Client: The target is a bacterial LLM class flavin-dependent oxidoreductase.

Target sequence: MKQYLPRLKEALKSSAGTSQIPILIAALHPKMLDLAASEANGTFPYLVPPEHTAKVRAQIGSHPWLCVEQAVILEADAAKARAAARQFMSLYIPNLPNYVNNLRALGYSDADFQNGCSDRLVDAIVAWGTEGKIRERIQAHLAAGATDVCIQALRSDSPASLSPDVRAIEALAPGN

Starting minibinder: MREFLVITGSGDPFLHTARRLSRDPDGSARFRVRIRNLDDPDDERVAYVYADPDGFAVALPEDGRPLPVPIPASHLLRAR

This is the structural model for those sequences.
Amino acid sequence: MKQYLPRLKEALKSSAGTSQIPILIAALHPKMLDLAASEANGTFPYLVPPEHTAKVRAQIGSHPWLCVEQAVILEADAAKARAAARQFMSLYIPNLPNYVNNLRALGYSDADFQNGCSDRLVDAIVAWGTEGKIRERIQAHLAAGATDVCIQALRSDSPASLSPDVRAIEALAPGN
Amino acid sequence: MREFLVITGSGDPFLHTARRLSRDPDGSARFRVRIRNLDDPDDERVAYVYADPDGFAVALPEDGRPLPVPIPASHLLRAR
Repeated sequence: MKQYLPRLKEALKSSAGTSQIPILIAALHPKMLDLAASEANGTFPYLVPPEHTAKVRAQIGSHPWLCVEQAVILEADAAKARAAARQFMSLYIPNLPNYVNNLRALGYSDADFQNGCSDRLVDAIVAWGTEGKIRERIQAHLAAGATDVCIQALRSDSPASLSPDVRAIEALAPGN
Repeated sequence: MREFLVITGSGDPFLHTARRLSRDPDGSARFRVRIRNLDDPDDERVAYVYADPDGFAVALPEDGRPLPVPIPASHLLRAR
């Protein structure tokens, strides 16, 4: 990443003349967060609760962009919502160390990561329920210091598809 | 036209080029965002984004597949 970023910046300058294009870097690890703050314009963490957002803001200071992608499921039935959330989360937990290590630093343990994730971890990572509950999570990230929250609307009726839930997107759209 | 670059954890550089389609009186706006993988010229996608001034956004990929990266709403509304 570090060696690639200066080369990419130089290539973009040549292609776009002297224009400066804002750069965001995916970062969970503290060293990568420092890189995003010092060599780029901000970061976008993923699979994180609002308490992580607050920690990132404290580390990177007040100016960098902090763009959180929040997975949501517009489904009030807890069993359905959590089953869909677990299917989604299984792409990352427990097999990808960057995500597990980040959550462990927040106080989650092997009991939370095993067997399809605990309910408390599921509920911390995926905002499921009514529209109001989902908006509460969005506001929690903004209050914790996110500059942006973009939702990833997961389907409860076909959790393996990863196709966006258009119904949820329409319900949550600004100014509807 | 508004542009920004998002680099994934695997190092994939996605250049976003946004064109505003409409703007509401409250400052919310709709955009068409072209998302190009700079390392793979065959990997180009389009998303439609509705963003508000408070930093909340929704994105609908044209092809119905999940987007590779989030789209920061505040940047789209503030960029020149």

Consultant: Every structure and every effect on binding I describe comes from a computational prediction, not from a laboratory measurement.

Client: In the first round, does the binder mutation I71F tighten or loosen the modelled complex?

Consultant: Neither; predicted binding is about the same, so the starting design remains the parent sequence, the best so far. The binder's loop residue Ile71 only grazes target Cys150, whereas phenylalanine rests against it. Some packing is gained elsewhere, but binder Tyr50 and Ser74 lose hydrogen bonds to the target backbone, so the changes may cancel.

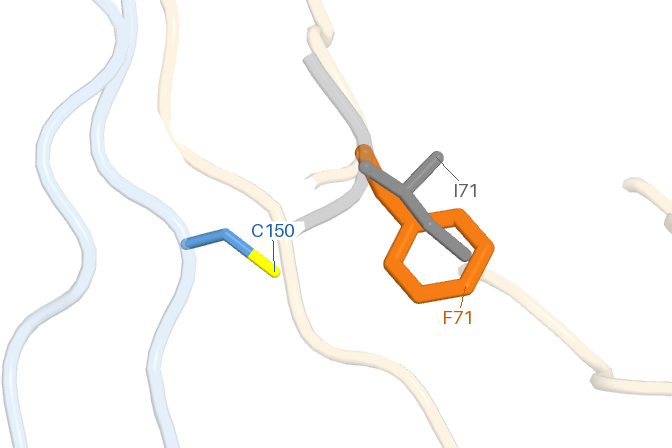
I71F beside target Cys150, with the old side chain gray, the new one orange and the target blue. These views use one predicted model apiece and draw its polar contacts as dashes; the description keeps to bonds found in a majority of the models.

Client: How does binding shift, if at all, with L5P?

Consultant: It is predicted to shift sharply downward. Leu5, in the binder's first strand, lies against target Leu8 and Ile23 and forms backbone hydrogen bonds with target Pro22 and Leu24. With proline, no reliable bound arrangement emerges. Proline lacks an amide hydrogen and restricts the backbone, so it probably disrupts the strand pairing as well as removing leucine's packing.

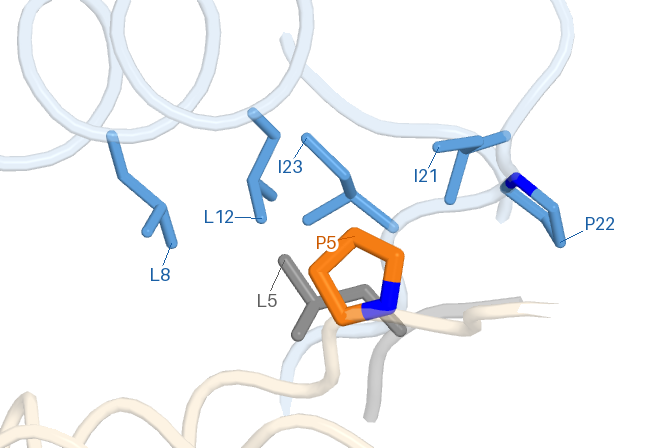
L5P with target Leu8, Leu12, Ile21, Pro22 and Ile23.

Client: What's F4R likely to do to binding?

Consultant: Likely very little, so the parent sequence stays. Phe4, in the same binder strand, contacts target Pro22. Arginine keeps that contact and reaches target Leu24, while binder Val6 loses its packing there and binder Tyr50 and Asp52 lose theirs with target Pro174. Arginine's long hydrocarbon stem may be an adequate substitute for the ring.

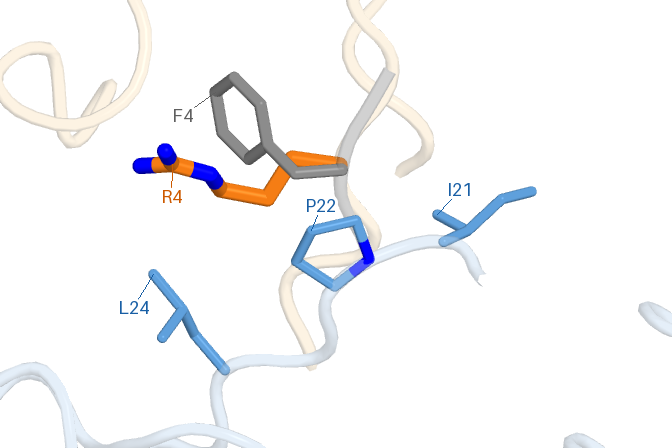
F4R with target Ile21, Pro22 and Leu24.

Client: Evaluate V58L against the parent sequence.

Consultant: It probably underperforms the parent. Val58, in the binder's fifth strand, nestles among target Ile151, Ile169, Ala173 and Pro174, and the leucine variant cannot be placed on the target with confidence. Both residues are hydrophobic, so shape is the likelier issue: valine is compact and favors strands, while leucine may reach too far for this space.

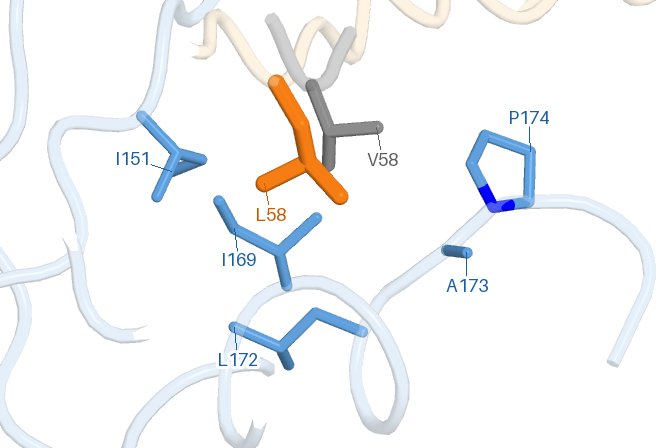
V58L among target Ile151, Ile169, Leu172, Ala173 and Pro174.

Client: Does R65A tighten or loosen the complex in the model?

Consultant: Neither; modelled binding is essentially unchanged, and the mutation is not kept. The binder's loop residue Arg65 merely brushes target Pro164, and alanine makes no consistent target contact. The long, positively charged side chain seems to contribute little here.

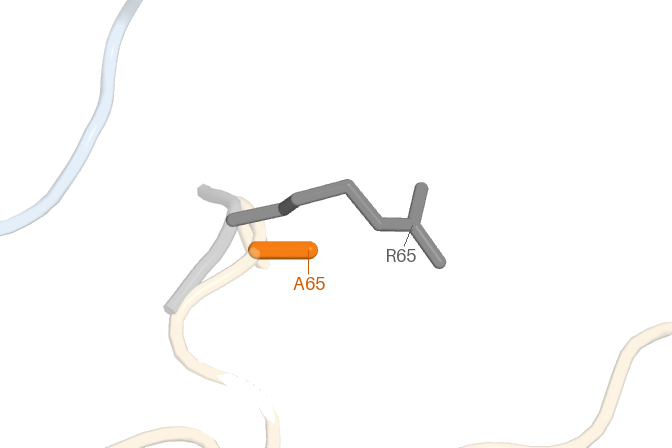
R65A, with no target residue close enough to be drawn.

Client: Can you tell me whether binding shifts with A73E?

Consultant: It shifts downward in the prediction. Ala73, at the start of the binder's helix, hydrogen bonds through its backbone to target Asp148. The glutamate variant has no dependable bound structure. A plausible reason is that this backbone bond needs a close approach, which a negative side chain beside a negative aspartate would discourage.

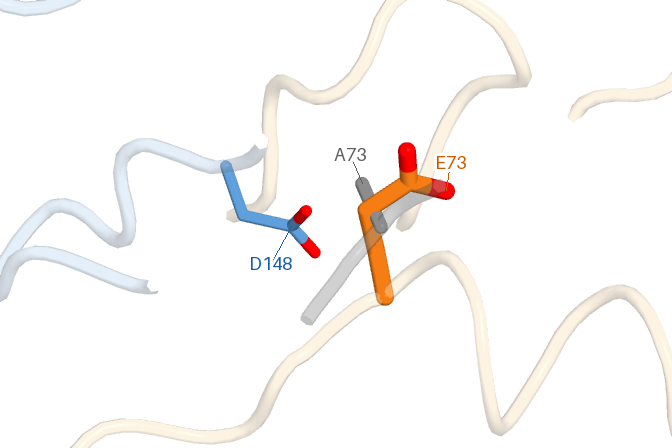
A73E beside target Asp148.

Client: What is A51W likely to do?

Consultant: Likely diminish binding, according to the model. Ala51, in the binder's fourth strand, sits at the edge of contact with target Pro174. With tryptophan, the binder's placement becomes uncertain. The large ring may crowd the interface or the binder's own fold, though the contacts cannot say which.

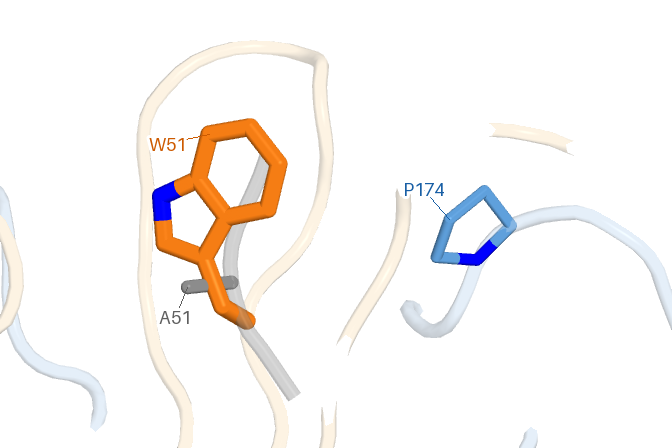
A51W beside target Pro174.

Client: How does L67F compare with the parent sequence?

Consultant: It probably outperforms it, and becomes the new parent sequence. Leu67, in a binder loop, has no stable target contact, and phenylalanine only skims target Glu69 and Gln152. Nearby, binder Val69 gains a backbone hydrogen bond to target Glu69, and binder Ala57 and Ile71 settle against target Cys150. Some packing is lost, including that of binder Pro70 with target Glu69. Since the ring touches so little, I infer that it helps by reseating the loop.

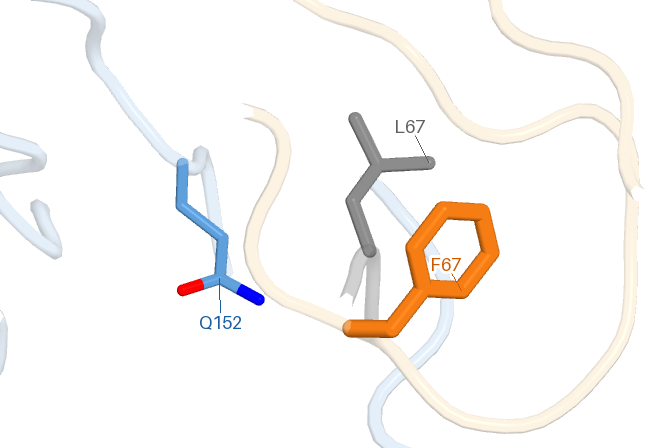
L67F near target Gln152, with the old binder laid onto the new pose.

Client: On that parent, does P72E tighten or loosen the modelled complex?

Consultant: It loosens the modelled complex. The binder's loop residue Pro72 leans on target Leu24. Glutamate keeps that contact and adds target Trp65 and Cys67, but brings its negative charge close to target Asp148. Binder Val69 loses its hydrogen bond to target Glu69, and binder Ser74 trades a bond to target Trp65 for one to Asp148. Repulsion and the loss of proline's rigidity may outweigh the extra packing.

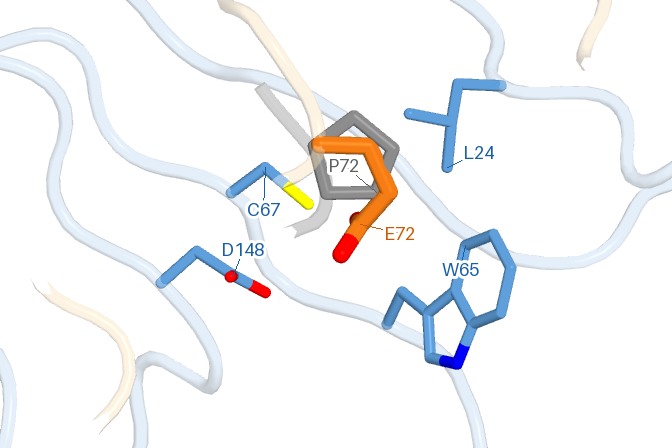
P72E with target Leu24, Trp65, Cys67 and Asp148.

Client: Which way, if any, does binding shift with E3D?

Consultant: Predicted binding shifts downward. Glu3, in the binder's first strand, rests against target Ile21, and so does aspartate. The mutation keeps the charge and shortens the side chain by a carbon. The contacts don't explain the decline, although aspartate is generally less comfortable in a strand.

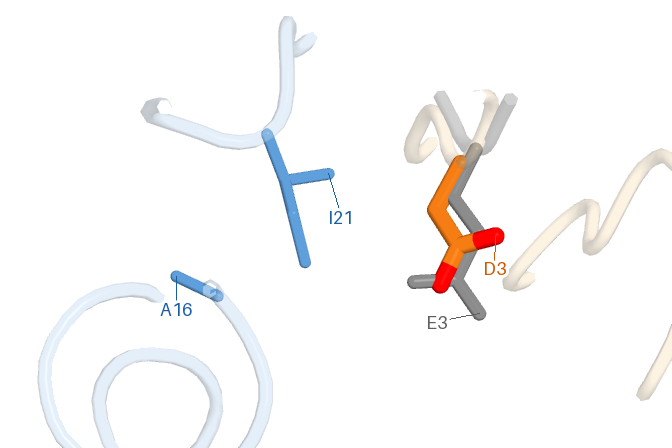
E3D with target Ala16 and Ile21.

Client: What's the likely effect of I71R?

Consultant: It is expected to diminish binding greatly. In the current parent sequence, binder Ile71 sits against target Cys150, and with arginine no credible complex is predicted. Phenylalanine is tolerated here in the earlier round, so the position seems to accept some extra nonpolar bulk. Tucking a long, charged side chain away from water is probably much more costly.

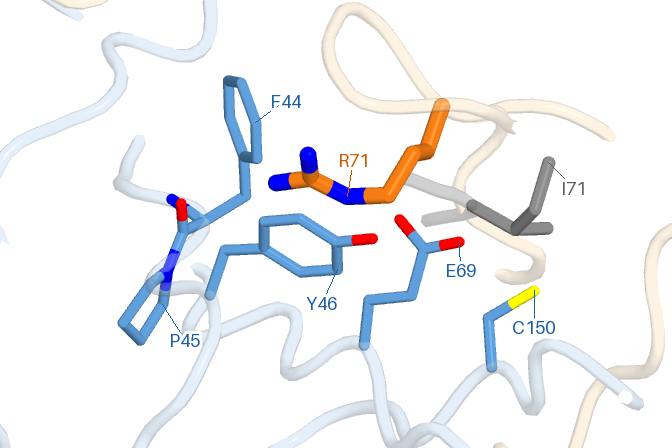
I71R with target Phe44, Pro45, Tyr46, Glu69 and Cys150, the variant laid onto the earlier design's pose.

Client: Assess P68S relative to the parent sequence.

Consultant: It probably outperforms the parent, so L67F+P68S goes forward. The binder's loop residue Pro68 lies against target Tyr46. Serine gives that up for a hydrogen bond to target Glu69, and binder Pro61 gains packing with target Pro164. A small hydrogen bond donor suits a carboxylate, and it may reinforce the hold that neighboring binder Val69 has on the same glutamate.

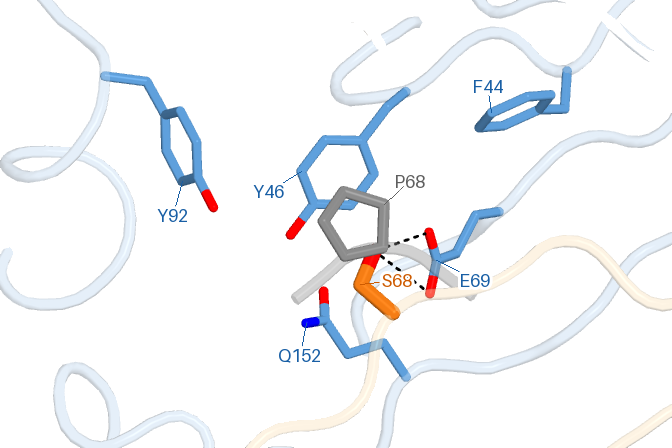
P68S with target Phe44, Tyr46, Glu69, Tyr92 and Gln152.

Client: Is the computed complex tighter or looser with A73P?

Consultant: The computed complex is looser. Proline touches target Asp148 but lacks the amide hydrogen for the backbone bond that binder Ala73 makes to it. Binder Ser68 also loses its bond to target Glu69, and added packing around target Ala173 and Pro174 does not compensate. Together with A73E, this suggests that the position needs to offer an undisturbed backbone bond to the aspartate.

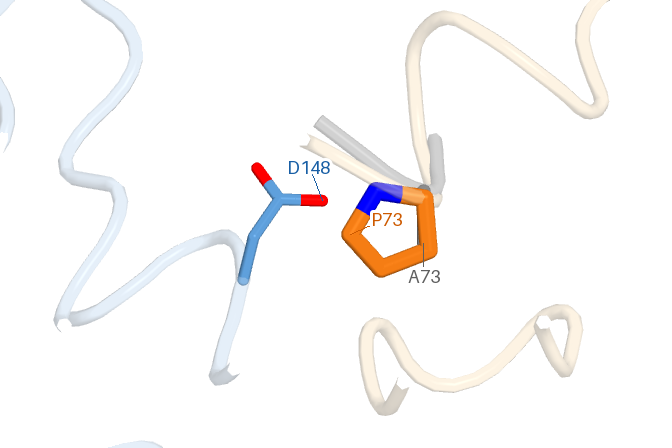
A73P beside target Asp148.

Client: How does binding shift, if at all, with Y50D?

Consultant: It is predicted to shift upward, making L67F+P68S+Y50D the parent sequence. Tyr50, in the binder's fourth strand, contacts target Ala173 and Pro174, and aspartate does too. Binder Asp52 and Phe56 now meet target Pro174 and binder Val58 meets target Ala173, while binder Pro13 parts from target Tyr4. No salt bridge appears, so the benefit may come from a smaller side chain letting its neighbors draw closer.

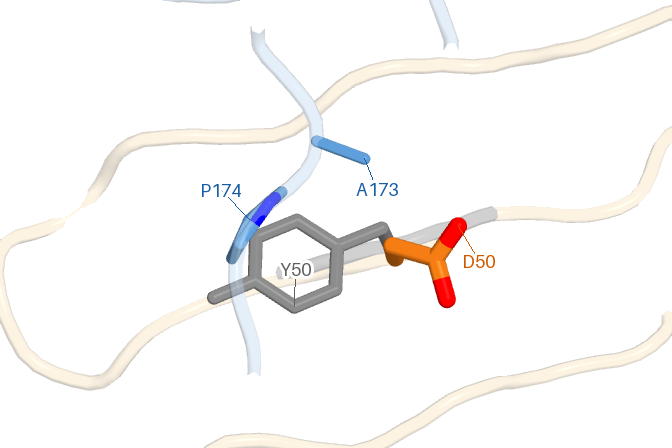
Y50D with target Ala173 and Pro174.

Client: What's V6I likely to do to binding?

Consultant: Likely nothing much, so the parent sequence stands. Val6, in the binder's first strand, contacts target Phe44. Isoleucine also reaches target Leu24, but binder Leu5 loses contact with target Leu8. Valine and isoleucine are both branched, nonpolar and suited to strands, and the trade looks about even.

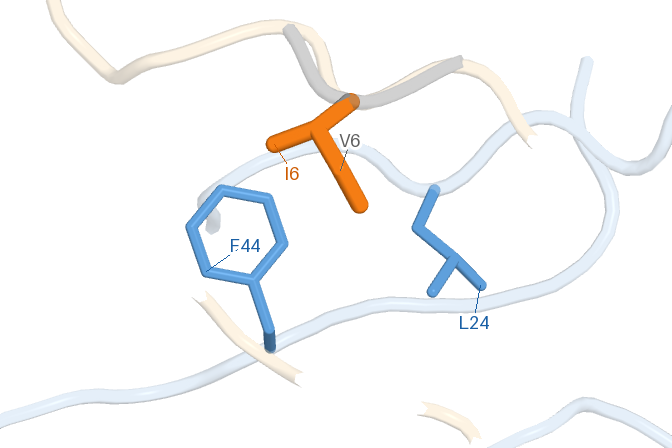
V6I with target Leu24 and Phe44.

Client: Evaluate how A51V compares with the parent sequence.

Consultant: It probably matches the parent, and is not carried forward. Like alanine, valine at binder position 51 only grazes target Pro174, though binder Ala57 gains packing with target Cys150. Set beside A51W, this suggests room for a modest increase in size, with no reward for it, and too little room for a large ring.

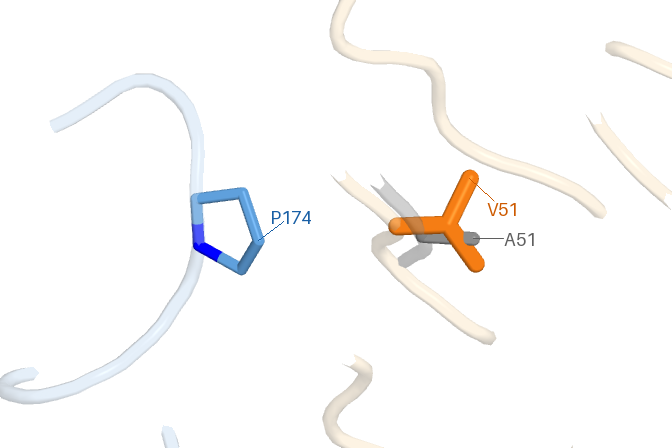
A51V beside target Pro174.

Client: Which design is best overall?

Consultant: It is L67F+P68S+Y50D, which is predicted to bind far better than the starting design and has a confidently modelled interface.

Its sequence is: MREFLVITGSGDPFLHTARRLSRDPDGSARFRVRIRNLDDPDDERVAYVDADPDGFAVALPEDGRPFSVPIPASHLLRAR

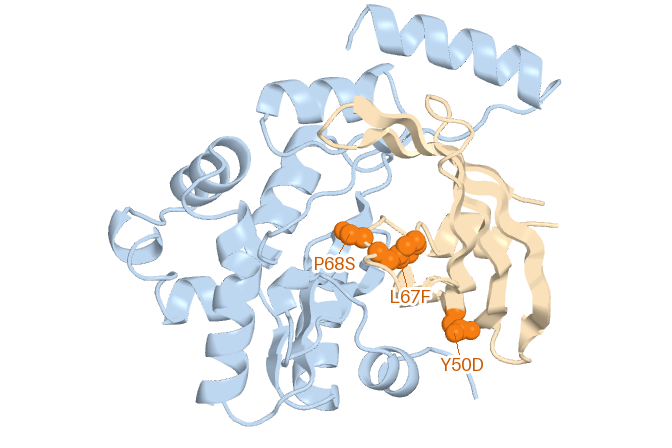
The whole final complex, with the target pale blue, the binder pale orange and the side chains of L67F+P68S+Y50D as orange spheres.

Client: What does this target want from a binder?

Consultant: The predictions favor backbone pairing with the target's strands, supported by hydrophobic side chains. Binder Leu5 and Ile7 pair with the target stretch from Pro22 to Ala26 while covering target Leu8 and Ile23. Binder Gly55 and Ala57 pair with target Val149 and Ile151. Beside them, binder Phe56, Val58 and Leu60 occupy the nonpolar surface that includes target Ile151, Ile169 and Pro174, with valine preferred to leucine at 58 and aspartate to tyrosine at nearby 50.

In the binder's loop, they favor phenylalanine at 67, serine at 68 to bond with target Glu69, a nonpolar residue at 71 against target Cys150, and proline at 72. Binder Ala73 and Ser74 then fasten the start of the helix to target Asp148. Binder positions 4, 6 and 65 tolerate the substitutions tried, without gain.

The predictions argue against proline where the backbone donates a hydrogen bond, as at binder positions 5 and 73, and against negative charge at 72 or 73, near target Asp148. They also disfavor arginine at 71, tryptophan at 51 and shortening binder Glu3 to aspartate. Extra contact alone is no assurance of better predicted binding: the favored mutations keep the backbone hydrogen bonds while appearing to improve the fit around them.